Mutating a nanobody against a MADS-box protein

The target was a MADS-box protein from flowering plants (Mesangiospermae): MGRGKVELKRIENKINRQVTFAKRRNGLLKKAYELSVLCDAEVALIIFSNRGKLYEFCSGPSMAKTLERYHRCSYGALELHHQPEIETQRRYQEYLKLKSKVEALQQTQRNLLGEELEHLDVKELEQLERQLDSSLKQIRSNKTQQMLDQLSDLHRKRCCWKLTVS

The starting binder was a nanobody: QVQLQESGGGLVQPGGSLRLSCAASGTIDDDNILGWYRQAPGKERELVASILGSGMIKYAESVEGRFTISRDNVKNTLYLQMNSLKPEDTAMYYCRDFMDSSWGQGTQVTVSS

In silico complex, binder last:
């Protein structure tokens, strides 16, 4: 960045702010890419816009692997320190547990929708089939109960009408 | 911002060649970083090759020497020339502008004997 008379201040116009964000983001990505190619550096870039949209770049095989490397470097250094590093390590272990649960739930969701079934053996397919049958029975029970409630409501309205007419 | 559409996939025998194309709906700027990704069943998407401008190119180790990325700014098209194809190259191939968070439908490449 040059040192001339350029002054940076918060941009108040929404449209100009969006254009500037896109332009500056792309410039940052370009510099990250250049660094990775020219210097053989492993680079990860993570940007959240003010609306929460994620933009990312990773020069390595995947962002997950680069983040693991980052955590190992931070993790190893923290093992040489006292109580605050232990708390950070505990939070990272919680993160790993939650990530695993999310991935498992996402896989289960895909299987329930009939996706990625080719990786399941016969026993796993039978378990999925039983799960779907159980869910269908519950749906049918709820549907029946709602129809019974509607019938009861109509009966009460009929009784109420008779009382007001008489 | 720029819409990208993949084509050129197909079935090919080991040792064969394919050329993938990625057509852009608008002008490709020299400042755009474009790349090809692939995703085999049950695996993560991985970067195969990328290019900034006309000359700053990076390849995954698994494809270096066999694949060539190029772009034609007159036709607004990104190419991936794939030579000496192996069964492990079988995947859905996607092109992407590195600042775009969305993915297209991709083009299937199947390498089998």
């Amino acid at each position: 960045m040059g040192r001339g008379k350029v002054e940076l201040k918060r941009i108040e116009n929404k449209i100009n702010r969006q254009v500037t964000f896109a332009k500056r983001r792309n410039g940052l990505l370009k510099k990250a890419y250049e660094l990775s190619v020219l210097c053989d550096a492993e680079v990860a870039l993570i940007i959240f816009s003010n609306r929460g949209k994620l933009y990312e770049f990773c020069s390595g095989p995947s962002m997950a692997k680069t983040l693991e490397r980052y955590h190992r470097c931070s993790y190893g250094a923290l093992e040489l320190h006292h109580q605050p590093e232990i708390e950070t390590q505990r939070r990272y272990q919680e993160y790993l547990k939650l990530k695993s649960k999310v991935e498992a739930l996402q896989q289960t969701q895909r299987n329930l929708l009939g996706e990625e079934l080719e990786h399941l053996d016969v026993k796993e397919l039978e378990q999925l089939e039983r799960q779907l049958d159980s869910s269908l029975k519950q749906i049918r029970s709820n549907k029946t109960q709602q129809m019974l409630d509607q019938l009861s409501d109509l009966h009460r309205k009929r009784c109420c009408w008779k009382l007001t007419v008489s | 911002q720029v819409q990208l559409q993949e084509s050129g996939g197909g079935l090919v025998q080991p040792g064969g060649s394919l050329r993938l194309s990625c057509a852009a709906s608008g002008t490709i700027d020299d400042d755009n970083i474009l790349g090809w990704y692939r995703q085999a069943p049950g695996k993560e998407r991985e970067l195969v090759a990328s290019i900034l401008g006309s000359g700053m190119i990076k390849y995954a180790e698994s494809v270096e020497g066999r694949f060539t990325i190029s772009r034609d700014n007159v036709k607004n098209t990104l190419y991936l020339q794939m030579n000496s194809l192996k069964p492990e190259d079988t995947a859905m191939y996607y092109c992407r502008d590195f600042m775009d968070s969305s993915w297209g439908q991709g083009t299937q490449v199947t390498v089998s004997s």

The site combined a helical face, including target Leu29, Lys30, Tyr33, Glu34 and Val37, with a strand and loop around target Phe57. The nanobody's binding loops CDR1 and CDR2 lay against the helix, while CDR3 reached both helix and strand. Numbering is sequential along each chain, without an antibody scheme, and residues belong to the binder unless marked as the target's. All structures were computed, and each outcome was inferred from a prediction model's interface score rather than measured. Each mutant was compared with its parent, the best design so far.

The first mutant combined Ile33Glu and Ser101Arg. Ile33 had rested against target Leu29 and Tyr33, while Ser101 grazed target Lys53. The mutant underperformed in silico and could not be placed confidently. Putting a charge against a hydrophobic patch was one plausible cause.

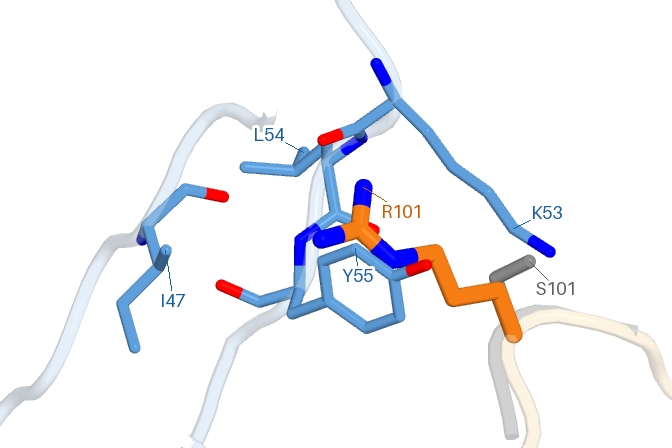
Ser101Arg overlaid on the parent's pose near target Lys53 and Tyr55, with the old side chain gray, the new one orange and target residues blue. Here and below, any dashes link polar atoms that lie close in one sampled model; some don't hold up in repeat predictions, and the text doesn't count them.

Ile51Pro and Leu52Tyr altered CDR2, where Ile51 brushed target Tyr33 and Leu52 lay against target Lys30, Tyr33 and Glu34. Predicted affinity decreased. No reliable pose emerged, but proline, which restricts the backbone and lacks an amide hydrogen, may have distorted the loop, or tyrosine may have crowded the helix.

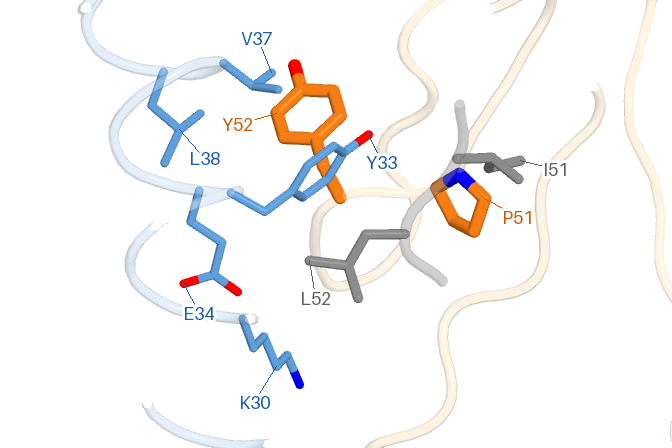
Ile51Pro and Leu52Tyr beside target Lys30, Tyr33 and Glu34.

Phe98Leu and Ser101His replaced a ring that met target Phe57 and the serine near target Lys53. The score was essentially unchanged, so the parent stayed. Leu98 still met target Phe57 and His101 reached target Tyr55 and Glu56, while Leu52 lost target Glu34. Gains and losses may have cancelled.

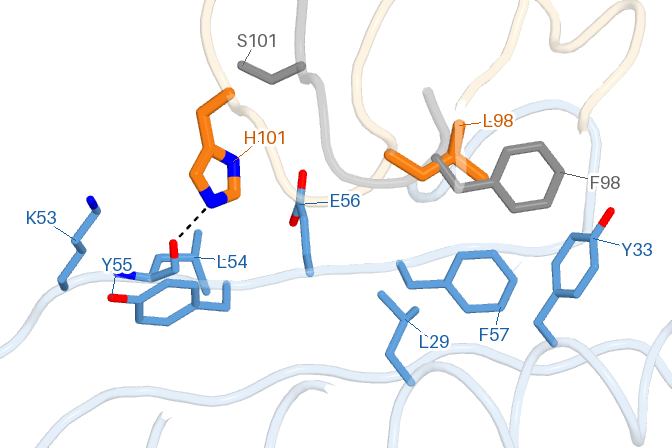
Phe98Leu and Ser101His with target Tyr55, Glu56 and Phe57.

Phe98Trp and Ser101Gly changed the same two residues, beside target Phe57 and Lys53. The predicted effect was neutral, and neither was kept. Trp98 spanned target Tyr33 and Phe57, Gly101 made no lasting contact, and Leu52 again lost target Glu34. A larger ring brought no evident benefit in this pairing.

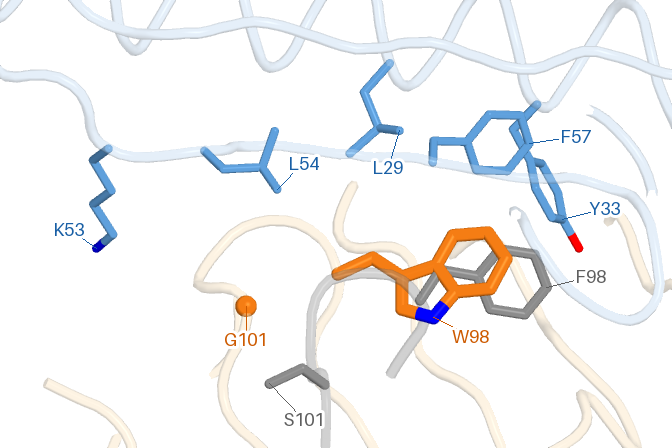
Phe98Trp and Ser101Gly with target Tyr33, Lys53 and Phe57.

Next came Lys58Asn and Phe98Tyr. Lys58 had touched target Val37 and hydrogen-bonded to the backbone of target Ser59, while Phe98 leaned on target Phe57. This mutant was superior by the score and became the parent. Asn58 made only glancing contacts, and Tyr98 retained target Phe57. Hydrogen bonds involving backbone atoms appeared between Leu47 and target Pro61, Arg96 and target Glu56, and Met99 and target Arg25. Either mutation might have let the nanobody settle more closely.

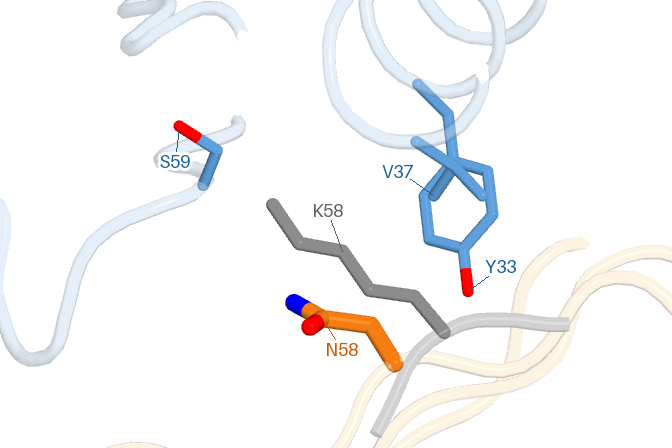
Lys58Asn near target Tyr33, Val37 and Ser59.

Ser50Arg and Tyr98Arg replaced a serine that nestled against and hydrogen-bonded to target Tyr33, and the ring on target Phe57. Predicted affinity decreased sharply, and the model found no convincing pose. Long, charged side chains probably suited this aromatic surface poorly.

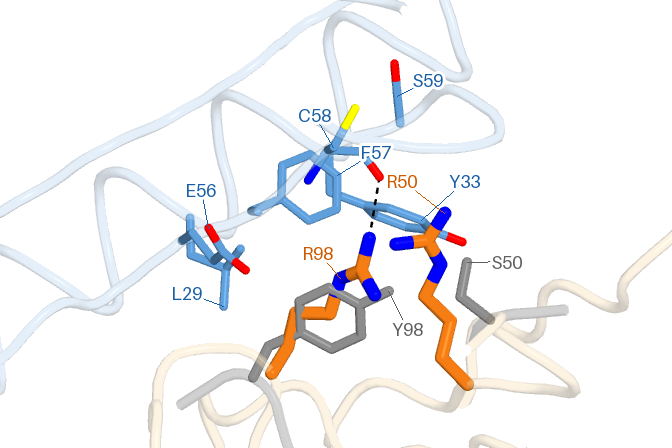
Ser50Arg and Tyr98Arg with target Leu29, Tyr33 and Phe57.

Ser54Arg and Ile57Val involved a serine with no stable target contact and an isoleucine that skimmed target Tyr33 and Val37. The mutant outperformed its parent in silico, and both mutations were carried forward. Arg54 still had no steady partner and Val57 skimmed the same residues, so the contacts did not explain the gain.

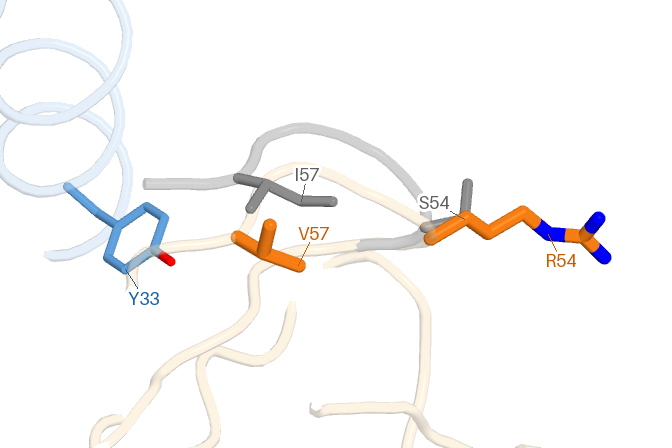
Ser54Arg and Ile57Val with target Tyr33.

Ser50Thr was paired with Asp100His. Ser50 had hydrogen-bonded to target Tyr33, and the backbone of Asp100 to target Lys53. The mutant scored about level with the parent, which was retained. Both new residues preserved those bonds, although Ile51 lost a backbone bond to target Tyr33 and Met56 lost target Leu38. Threonine's small size and hydroxyl probably made it an adequate substitute.

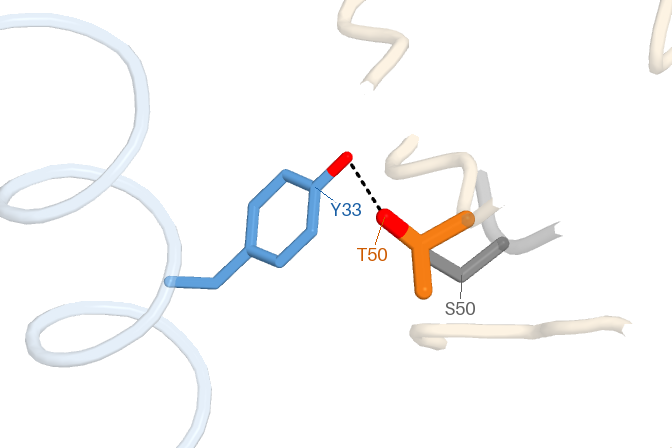
Ser50Thr beside target Tyr33.

Met56Leu and Tyr98Phe followed. Met56 had stretched across target Tyr33, Glu34, Val37 and Leu38, while Tyr98 met target Phe57. The predicted effect was strongly negative. Leu56 kept the same partners and Phe98 touched target Tyr33 and Phe57, but Leu47 lost its bond to target Pro61, and Arg96 its hydrogen bond and salt bridge to target Glu56. Those hydrogen bonds had arrived alongside Tyr98, suggesting that its hydroxyl influenced the pose, though branched leucine may also have fitted less well than flexible methionine.

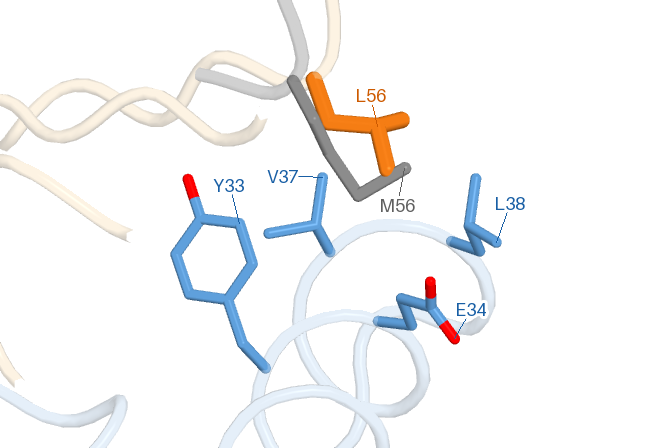
Met56Leu against target Tyr33, Glu34, Val37 and Leu38.

Met99Asn and Ser101Gln changed CDR3. Met99 had lain against target Asn26, Leu29 and Lys30, while Ser101 touched target Tyr55 and bonded to the backbone of target Leu54. Predicted affinity increased, making this the parent. Asn99 kept the backbone bond to target Arg25 and hydrogen-bonded to target Asn26. Gln101 lay along target Tyr55 and Glu56, bonding to the latter's backbone. These amide contacts apparently outweighed losing the Arg96 salt bridge and the bond from Asp100 to target Lys53.

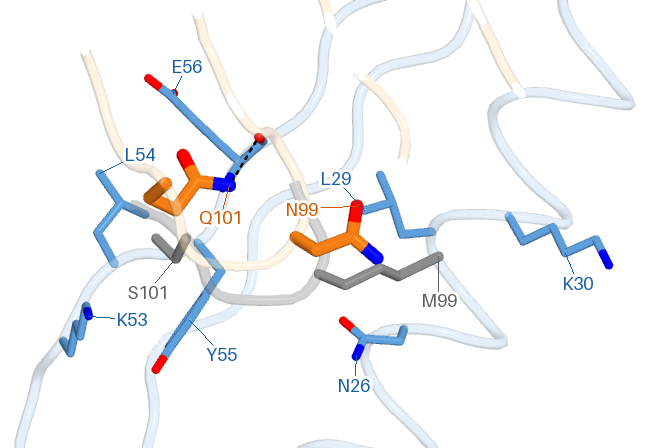
Met99Asn and Ser101Gln with target Asn26, Tyr55 and Glu56.

Asn58Ile and Gln101Tyr replaced amides that now bonded to the backbones of target Ser59 and Glu56, respectively. The result was inferior by the score. Ile58 contacted target Tyr33, Val37 and Ser59, and Tyr101 met target Leu54 and Tyr55. Both hydrogen bonds disappeared, and the new packing seemingly could not compensate.

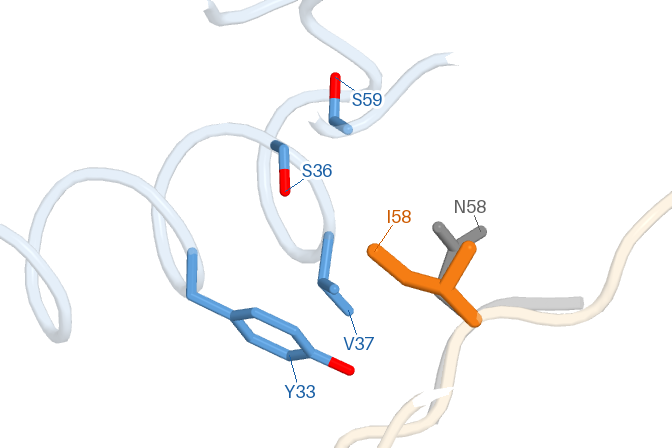
Asn58Ile near target Tyr33, Val37 and Ser59.

Leu52Gly and Arg96His came together. Leu52 had rested on target Lys30 and Tyr33, and Arg96 had bonded to the backbone of target Glu56. The predicted effect was positive, and both were kept. Gly52 scarcely reached target Tyr33 and His96 had no steady partner. Asp31 lost its salt bridge to target Lys30, and Met56 its packing against target Tyr33. However, Arg54 formed a salt bridge with target Glu34, perhaps because glycine gave the loop room or flexibility.

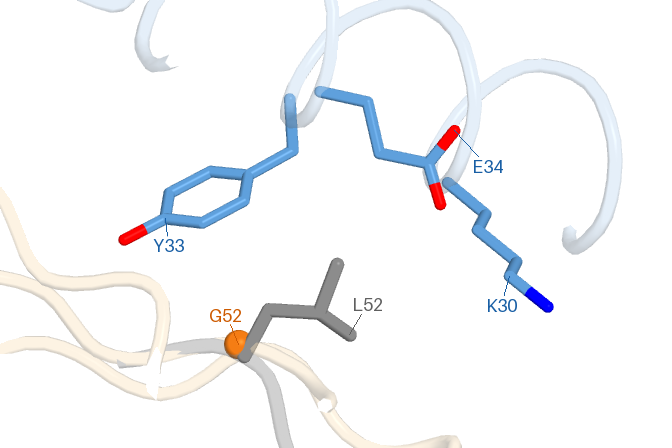
Leu52Gly beside target Lys30, Tyr33 and Glu34.

Ile33Phe and Gly52Leu enlarged the isoleucine on target Leu29 and Tyr33 and the glycine near target Tyr33. This mutant underperformed badly in silico. Phe33 exchanged target Leu29 for target Phe57, and Leu52 regained its former contacts. The Arg54 salt bridge vanished, as did the Ile51 backbone bond to target Tyr33. This fitted the idea that Leu52 obstructed Arg54, although Phe33 could share the blame.

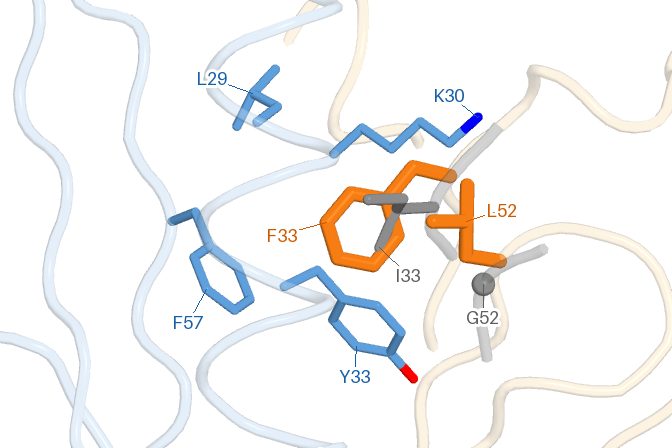
Ile33Phe and Gly52Leu with target Leu29, Lys30, Tyr33 and Phe57.

Ser50Met and Asn99Ala replaced side chains hydrogen-bonded to target Tyr33 and Asn26, respectively. Predicted affinity decreased. Met50 touched target Tyr33, Phe57 and Ser59, while Ala99 retained only the backbone bond to target Arg25. Losing both side-chain bonds, plus the Ile51 backbone bond, probably cost more than a restored Asp31 salt bridge returned.

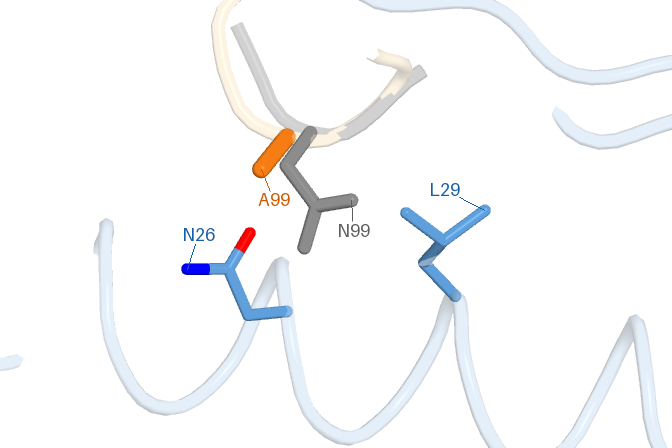
Asn99Ala near target Asn26 and Leu29.

Tyr98Ile and Asn99Ser altered neighbours that both touched target Leu29, with Tyr98 also meeting target Phe57 and Asn99 bonding to target Arg25 and Asn26. By the score, the mutant was inferior. Ile98 kept the same partners, but Ser99 made only faint contacts and Ile51 lost its backbone bond. Serine may have been too short to replace asparagine, and losing the ring may also have mattered.

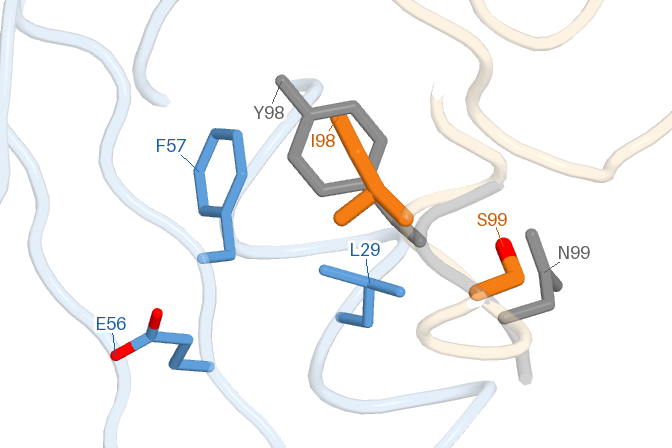
Tyr98Ile and Asn99Ser near target Leu29 and Phe57, with the parent overlaid on the mutant's pose.

Ser50Lys and Val57Ile changed the serine bonded to target Tyr33 and the valine grazing target Tyr33 and Val37. The predicted effect was large and negative. Lys50 reached the backbones of target Cys58 and Ser59 but lacked serine's side-chain bond to target Tyr33, and Leu47, Ile51 and Asn58 all lost hydrogen bonds. Since earlier parents had carried Ile57, crowding by lysine seemed the likelier cause.

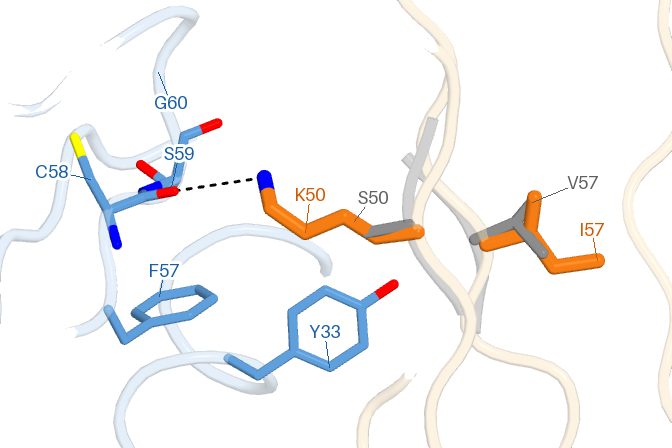
Ser50Lys and Val57Ile with target Tyr33, Cys58 and Ser59.

The best design carried Leu52Gly, Ser54Arg, Ile57Val, Lys58Asn, Arg96His, Phe98Tyr, Met99Asn and Ser101Gln. It was far superior to the start by the score, and its interface was predicted with moderate confidence.

Its sequence was: QVQLQESGGGLVQPGGSLRLSCAASGTIDDDNILGWYRQAPGKERELVASIGGRGMVNYAESVEGRFTISRDNVKNTLYLQMNSLKPEDTAMYYCHDYNDQSWGQGTQVTVSS

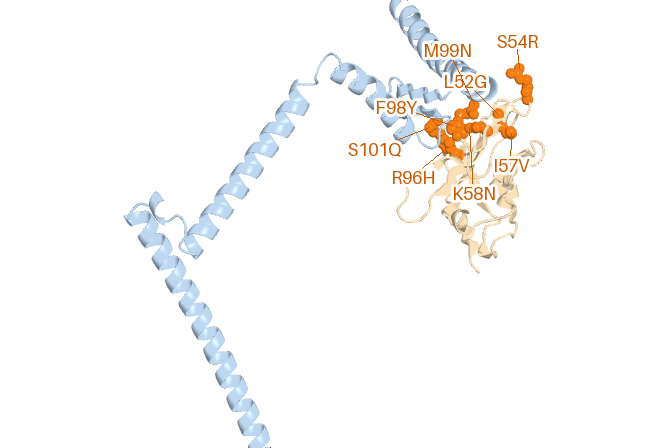
The final complex, with the target pale blue, the binder pale orange and side chains that differ from the start as orange spheres.

Because mutations came in pairs, preferences at single positions remain inferences. The predictions favored surrounding target Tyr33 with aliphatic Ile33, a small hydroxyl side chain at position 50 and hydrogen bonds from the CDR2 backbone. Along the helix, they favored flexible Met56 over target Val37 and Leu38, and Gly52 together with Arg54 facing target Glu34. Tyr98 covered target Leu29 and Phe57, while framework Leu47 held target Pro61. Amides at positions 58, 99 and 101 supplied hydrogen bonds to target Ser59, Asn26 and Glu56, respectively.

The predictions disfavored mutants with long side chains at position 50, charge or extra bulk at 33, proline at 51, or replacements for Tyr98. They also disfavored trading the amides' hydrogen bonds for more hydrophobic packing.